# Mutating a minibinder against adrenodoxin-like protein

The binder covers an acidic surface of adrenodoxin-like protein, where short helices and loops present aspartates and glutamates among a few nonpolar side chains. All structures and binding outcomes here are predictions, with no affinity measurements behind them.

Target sequence: MPSVTFILPDGSKKSYEAAEGETLLNLAHRNDPDLLEGACEGSLACSTCHVIVDPKFYDAVEMYNPISDEENDMLDLAFGLTETSRLGCQIKITKDIDGLCLTIPRGTRNISLDKQGND

Starting binder, 68 residues: PPLAGVSVDEVIDIARARYAGDEKLRRRIKHLGRVLRHQGIFAEIVRRARSKEDAASLMEREILRRLR

Structure prediction before any mutation:
């Protein structure tokens, strides 16, 4: 099963094994729903599943999951947009990107992480 | 000012027109062009450029530098 590592805003890491073809958003929700908000549940109506893809994986992720104009338009609204930013609902995890590493940006608050702080 | 009111998307479209048939690079140009706006670099490009075509060339140069 392909593995994925999330780097959280506090610098800690969580790694999970994905089913082949599962979206990054679904992987996060079924393992730890506090990792990504994903308010629109993948409908491309929000940017709350914004992740920063490790640069060494970006080309492979984009090759197998080309960024659409609709995703790009929604990403343009994200706080902290980077050169390797993607929406997690648009990334299907396969063996071709096994070991995928990504960062959850501080600006897209996860409700549970905020509650740990003082929400 | 020769480029007053020009949008980043207009300049992106001019730059992308130069890469017909290279869909991967065209997607990168759109994304990175918007990143340049988020970073304030597009405003500097508009200040320096003499035309929309020149702005697209300046944007293209910066994007290609980042892709190397």
């Amino acid at each position: 099963m392909p593995s994925v590592t999330f780097i959280l805003p506090d610098g800690s890491k969580k790694s999970y094994e994905a089913a082949e073809g599962e979206t990054l958003l679904n992987l996060a929700h079924r393992n730890d729903p506090d990792l990504l908000e994903g308010a629109c549940e993948g409908s491309l109506a929000c940017s709350t599943c914004h992740v920063i893809v490790d640069p060494k994986f970006y080309d492979a992720v984009e090759m197998y999951n080309p960024i659409s104009d609709e995703e790009n338009d929604m990403l343009d609204l994200a706080f902290g947009l980077t050169e390797t930013s993607r929406l997690g609902c648009q990334i299907k995890i396969t063996k071709d990107i096994d070991g995928l590493c990504l960062t959850i940006p501080r600006g897209t608050r996860n409700i549970s992480l905020d509650k740990q702080g003082n929400d | 000012p020769p480029l007053a009111g020009v949008s980043v998307d207009e300049v992106i479209d001019i730059a992308r027109a130069r890469y017909a048939g290279d869909e991967k690079l065209r997607r990168r140009i759109k994304h990175l062009g918007r990143v340049l706006r988020h970073q304030g670099i597009f405003a500097e490009i508009v200040r320096r450029a003499r035309s929309k075509e020149d702005a697209a060339s300046l944007m293209e140069r910066e994007i290609l530098r980042r892709l190397r």

The binder initially docks mainly through helix 2, which faces the target from Y58 to E83, while R66 in binder helix 4 also reaches target E83. Each trial is compared with the parent sequence, the best design up to that point.

## Trial 1: S to L at position 7

Binder S7 lies in a loop and makes no lasting contact with the target. The mutation is predicted to be helpful, so L7 enters the parent sequence. Leucine makes no consistent contact either. Binder R28 trades its salt bridge with target D59 for a hydrogen bond to the E83 backbone, suggesting an indirect effect.

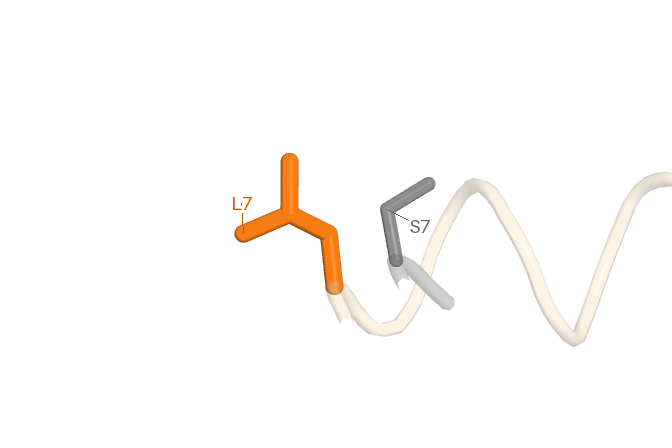
S to L at position 7, with the old side chain gray and the new one orange; target residues, blue in close-ups, are too distant to appear. These views use one predicted model apiece and draw its polar contacts as dashes; some don't hold up in repeat predictions, and the text doesn't count them.

## Trial 2: R to H at position 66

Binder R66 forms a salt bridge with target E83. Predicted binding is much weaker with histidine. H66 lies against E83 and hydrogen-bonds to it, but the binder repositions, and its R27 and K30 lose salt bridges to target E62 and D69. The cost may come from this wider rearrangement.

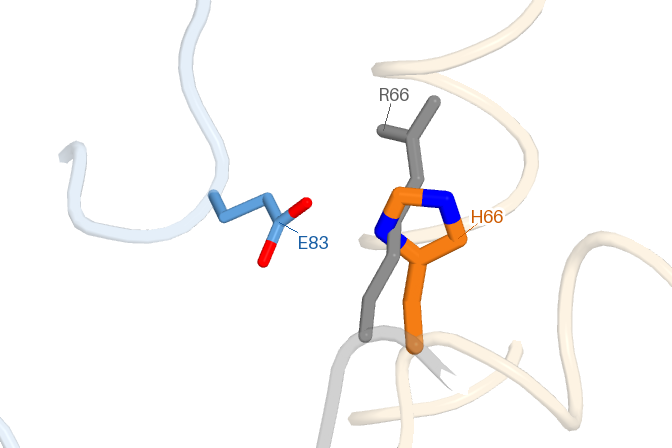
R to H at position 66, beside target E83.

## Trial 3: L to M at position 32, R to K at 34, V to M at 35

In binder helix 2, L32 touches target E83, and V35 rests against L81, T82 and E83. Binder R34 pairs with D73 and D76 and hydrogen-bonds to the N72 backbone. The combination is predicted to be very harmful. The methionines keep the same partners and K34 keeps the salt bridges, but the N72 backbone bond disappears, as does binder H31's contact with L81. The fit may be disturbed, though no single mutation can be blamed.

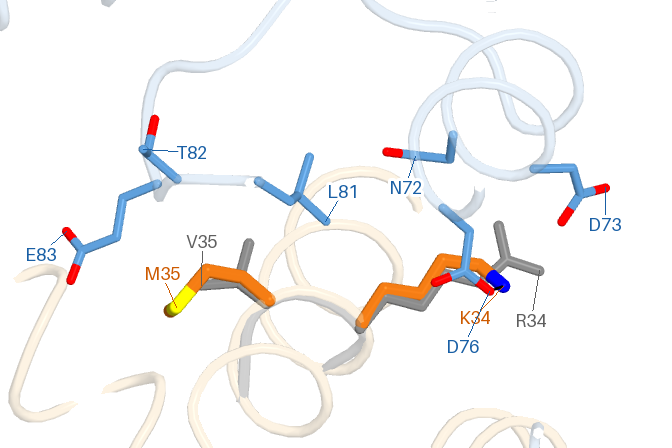
R to K at 34 and V to M at 35, with the old binder overlaid on the new pose, near target N72, D73, D76 and L81 to E83.

## Trial 4: K to E at position 52

Binder K52, in helix 4, sits away from the interface. Reversing its charge weakens predicted binding. E52 also stays clear of the target, yet the binder moves and its R27 switches from target E62 to D69. Added negative charge may be unfavorable near an acidic partner, even at a distance.

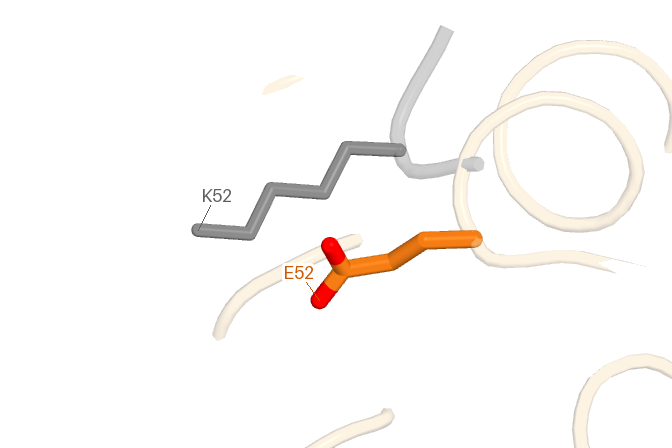
K to E at position 52, with the old binder overlaid on the new pose and no target residue nearby.

## Trial 5: R to E at position 66

The parent sequence pairs R66 with target E83. Glutamate here is predicted to be harmful. E66 puts a negative charge beside that of E83, so repulsion is a likely cause, although the penalty is smaller than with histidine.

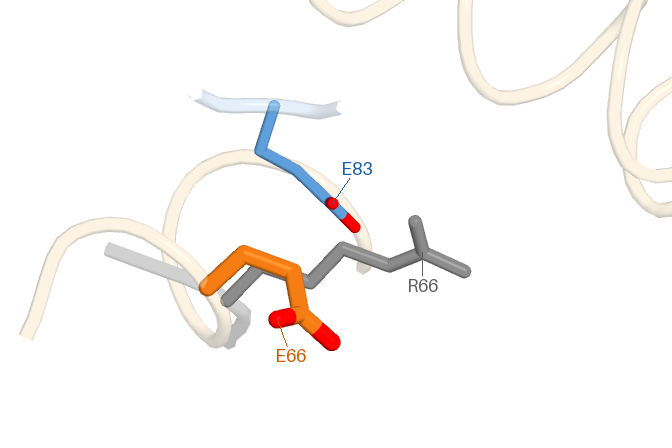
R to E at position 66, beside target E83.

## Trial 6: L to R at position 58

Binder L58, in helix 4, does not engage the target. With arginine, predicted binding becomes far weaker. R58 finds no target partner, the binder settles differently, and its R27 lets go of target E62. Leucine may support the binder's own fold in a way that a charged side chain cannot.

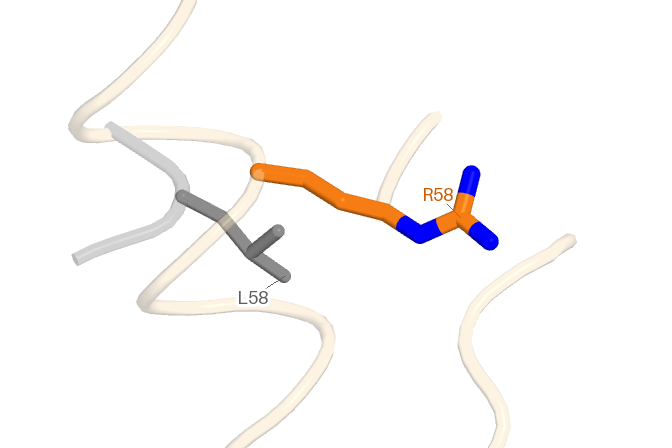
L to R at position 58, with no target residue nearby.

## Trial 7: A to V at position 15, R to H at 34, I to T at 41

Binder A15 (helix 1) and I41 (helix 3) lack target partners, while R34 bonds to the N72 backbone and pairs with D73 and D76. Predicted binding is stronger, and all three mutations join the parent sequence. H34 gives up the salt bridges but keeps the backbone bond and nestles against N72 and D76. V15 and T41 remain off the interface, and binder R16 replaces K30 as the salt-bridge partner of target D69. The gain cannot be assigned to one mutation.

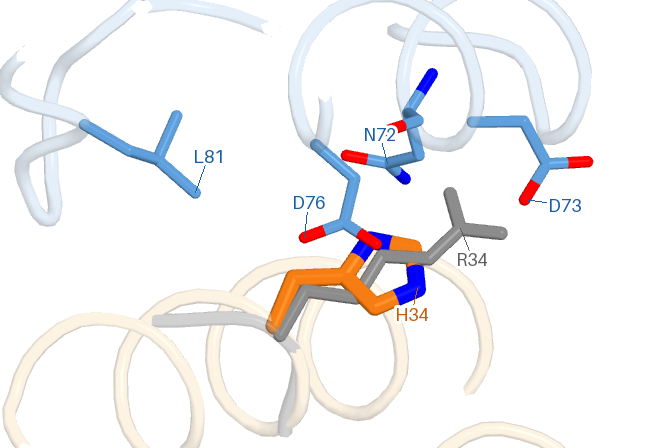
R to H at position 34, with the old binder overlaid on the new pose, near target N72, D73, D76 and L81.

## Trial 8: L to Y at position 7, K to H at 30, R to K at 37

Binder L7 has no regular partner. K30 lies along target D69 and N72 and pairs with D73, while R37 engages the side chain and backbone of D76. The set is predicted to be harmless but brings no gain, so the parent sequence stays. H30 hydrogen-bonds to D69 and D73, K37 keeps the salt bridge without the backbone bond, and Y7 remains free. The new polar contacts may roughly replace the old.

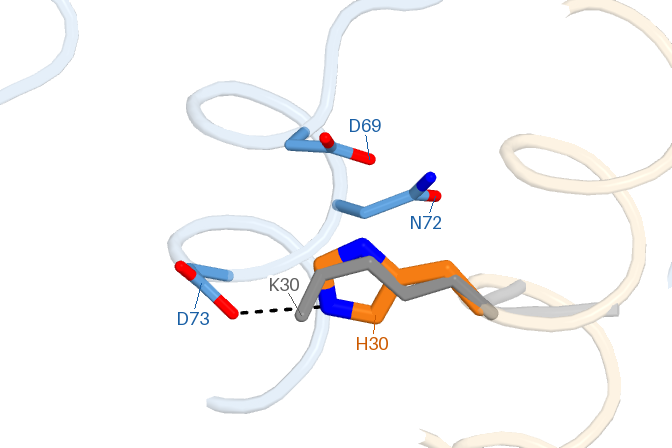
K to H at position 30, among target D69, N72 and D73.

## Trial 9: V to Y at position 46

Binder V46, in helix 3, holds no firm contact with the target. Tyrosine lowers the predicted binding strength. Y46 gains no partner, while binder R27 loses target E62 and R37 loses its bond to the D76 backbone. The bulky ring may disturb neighboring helices.

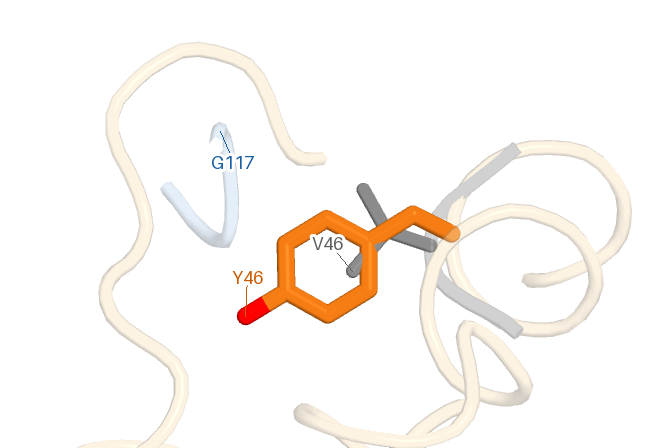
V to Y at position 46, near target G117.

## Trial 10: F to Q at position 42

Binder F42, also in helix 3, has no persistent target contact in this model. The change is predicted to be strongly harmful. Q42 has none either, but binder H34 loses packing against target N72, and R37 loses its D76 backbone bond. The aromatic ring may help brace the binding helix.

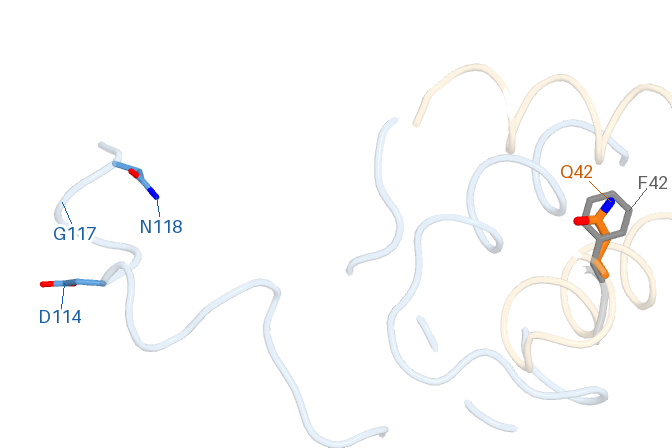
F to Q at position 42, near target D114, G117 and N118.

## Trial 11: R to Y at position 16, K to V at 24, R to K at 28

Binder R16 pairs with target D69, and K24 just grazes E62. R28 lies against Y58 and hydrogen-bonds to it and to the E83 backbone. Together, the mutations leave predicted binding much weaker. Y16 hydrogen-bonds to D69, but V24 and K28 hold nothing, and the binder changes position. Losing R28's contacts is a plausible cause, though this trial does not isolate it.

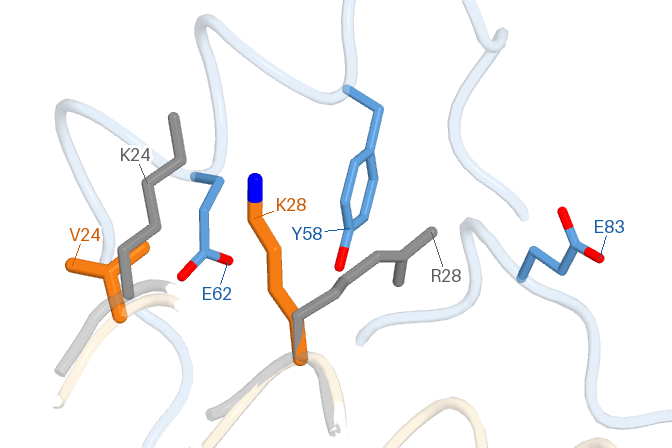
R to K at 28 and K to V at 24, near target Y58, E62 and E83.

## Trial 12: H to Q at position 31, H to R at 34, E to R at 44

Binder H31 hydrogen-bonds to target N72 and the T82 backbone and touches E83 and S85. H34 sits against N72 and D76, while E44 in helix 3 is off the interface. A large drop in predicted binding follows. The binder shifts, Q31 bonds only to Y58, and R44 stays unengaged. R34 regains salt bridges to D73 and D76, which apparently cannot offset the other changes, perhaps chiefly the loss of H31.

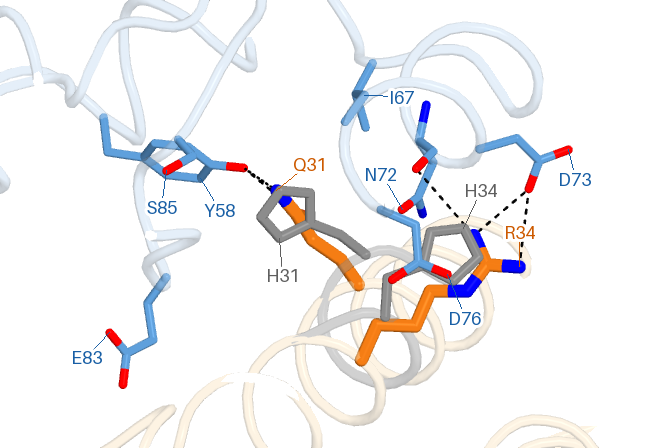
H to Q at 31 and H to R at 34, near target Y58, N72, D73, D76, E83 and S85.

## Trial 13: L to K at position 32

Binder L32 leans against target E83. Lysine is predicted to be very harmful. K32 keeps that contact and adds a salt bridge, but binder R28 loses its packing with Y58 and its bond to the E83 backbone. Leucine's shape may matter more here than an extra charge pair.

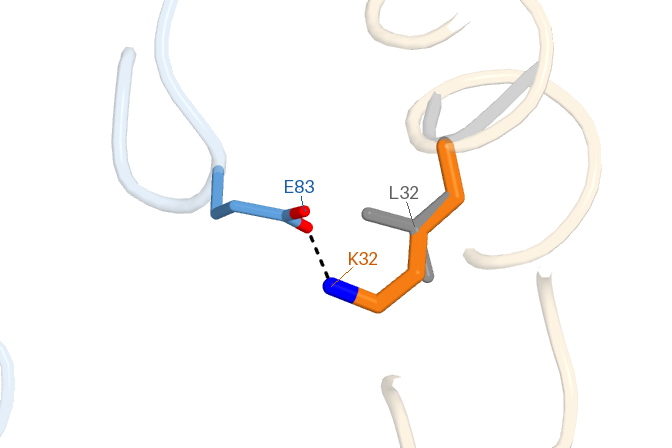
L to K at position 32, beside target E83.

## Trial 14: H to D at position 38

Binder H38 hydrogen-bonds to the side chain and backbone of target D76 and touches L81. Predicted binding falls sharply with aspartate. D38 loses these contacts and brings a like charge near D76, while binder H31 loses its hold on N72 and E83. Repulsion and lost hydrogen bonds probably both contribute.

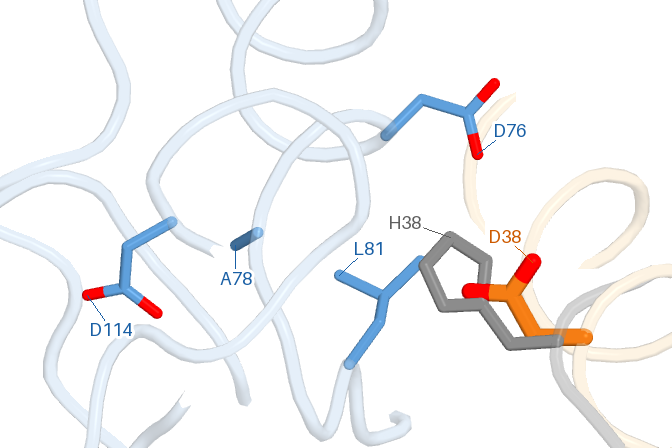
H to D at position 38, near target D76, A78, L81 and D114.

## Trial 15: R to Y at position 66

Binder R66 again starts paired with target E83. Predicted binding is about unchanged, and the parent sequence keeps arginine. Y66 rests against E83, so the salt bridge seems replaceable. The contacts do not explain why tyrosine is tolerated and histidine is not.

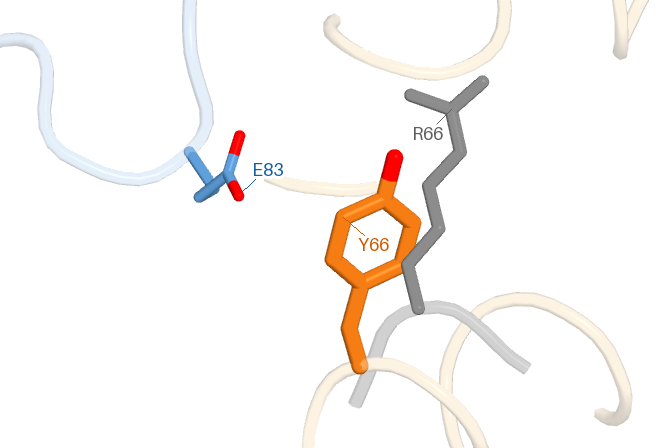
R to Y at position 66, beside target E83.

## Trial 16: K to V at position 30

Binder K30 touches target D69 and N72 and pairs with D73. Valine makes predicted binding far weaker. V30 reaches only N72, and the binder's placement changes. Since histidine was tolerated in trial 8, the site probably needs a polar group that reaches the aspartates, though not necessarily a full charge.

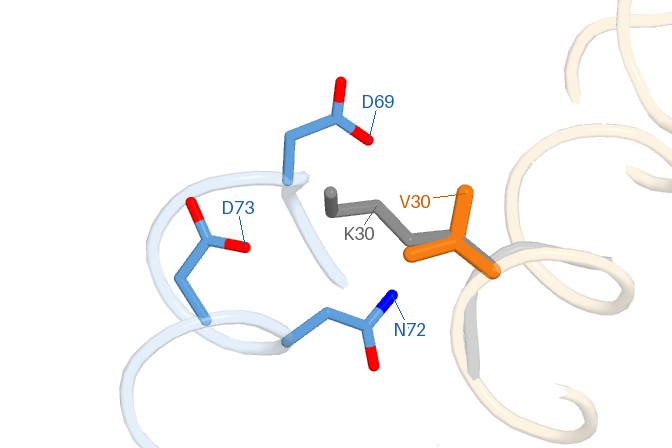
K to V at position 30, near target D69, N72 and D73.

## Trial 17: R to K at position 27

Binder R27 pairs with target E62, touches I67 and bonds to its backbone, and uses its own backbone to bond with N72. The mutation is predicted to be helpful, and K27 enters the parent sequence. Lysine gives up E62 and the I67 hydrogen bond, keeps the N72 bond, and lies along I67, S68 and D69. Its slimmer chain may fit this stretch better.

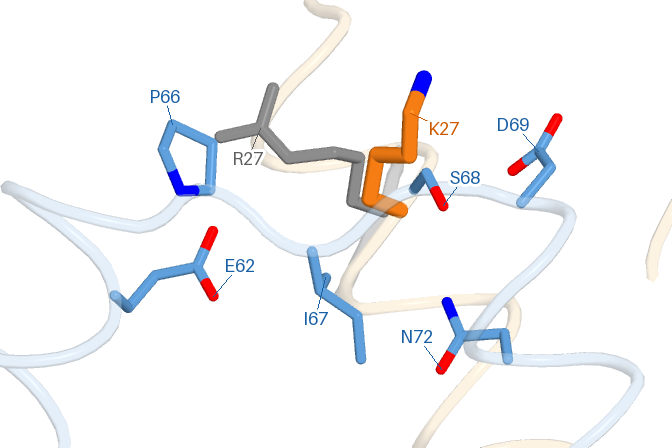
R to K at position 27, near target E62, P66 to D69, and N72.

## Trial 18: K to L at position 27

Binder K27 runs along target I67, S68 and D69, with its backbone bonded to N72. Predicted binding is weaker with leucine. L27 keeps the same partners, although binder K30 loses contact with D69. Positive charge near this acidic patch may help even without a salt bridge.

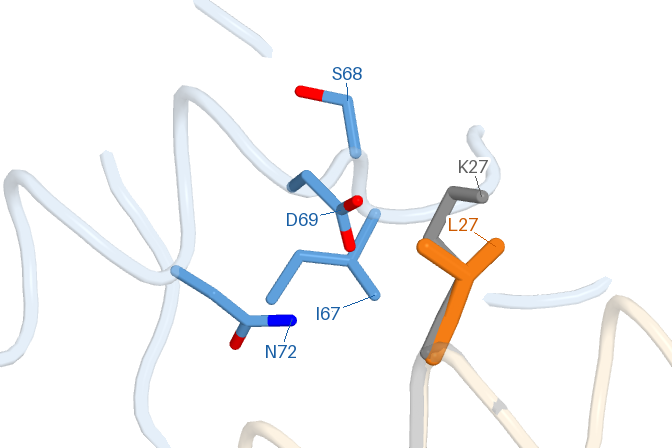
K to L at position 27, near target I67, S68, D69 and N72.

## Trial 19: V to M at position 46

Binder V46 only brushes target G117. Methionine is predicted to be harmless, with no gain, so valine stays. M46 makes no lasting contact, and its flexible chain may be easier to accommodate than tyrosine's ring.

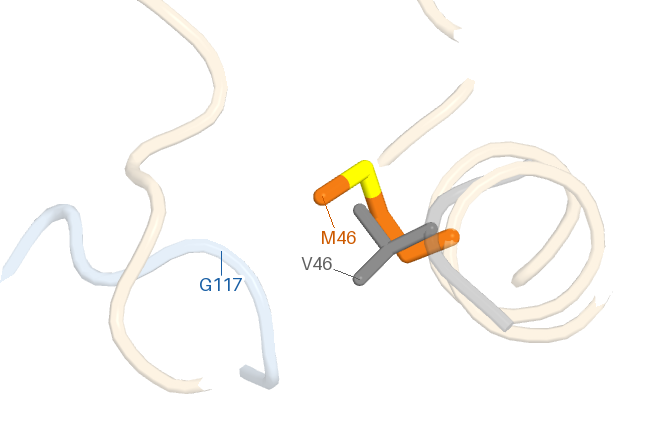
V to M at position 46, near target G117.

## The resulting design

The best design comes from trial 17 and is predicted to bind much more strongly than the start, with a confidently modelled interface. It carries L7, V15, K27, H34 and T41.

Final sequence: PPLAGVLVDEVIDIVRARYAGDEKLRKRIKHLGHVLRHQGTFAEIVRRARSKEDAASLMEREILRRLR

In this model the target's tail also participates: binder L7 touches Q116, V8 and D9 engage K115, R37 reaches D114 and K115, and F42 meets G117.

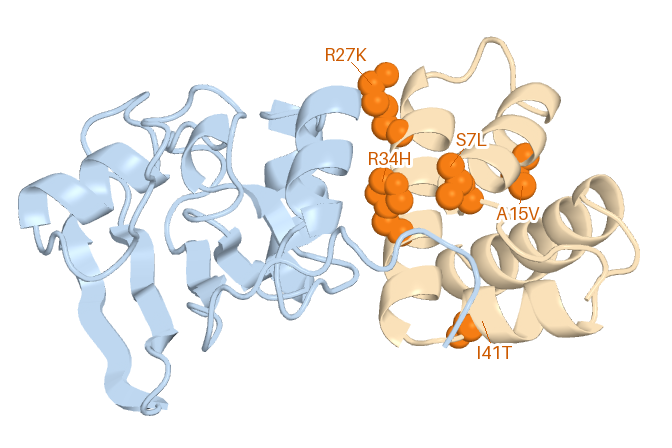
The final complex, with the target pale blue, the binder pale orange and side chains that differ from the start as orange spheres.

## What the predictions favor

Binder helix 2 carries the interface. The predictions favor lysine at 27 along target I67 to D69, a polar residue at 30 that reaches D69 and D73, and histidine at 38 against D76 and L81. Leucine at 32 and valine at 35 cover target E83, with V35 also touching L81. Arginine at 28, histidines at 31 and 34, and a basic residue at 37 supply polar contacts, though they were changed only in combinations.

Outside that helix, the predictions favor leucine over serine at 7, nonpolar residues at 42 and 58, valine or methionine at 46, and arginine or tyrosine at 66. They disfavor added acids at 38, 52 and 66, histidine at 66, tyrosine at 46, and the nonpolar replacements tried at 27 and 30. Lysine at 32 and arginine at 58 are also best avoided: even against this acidic surface, positive charge appears to help only where the side chain fits.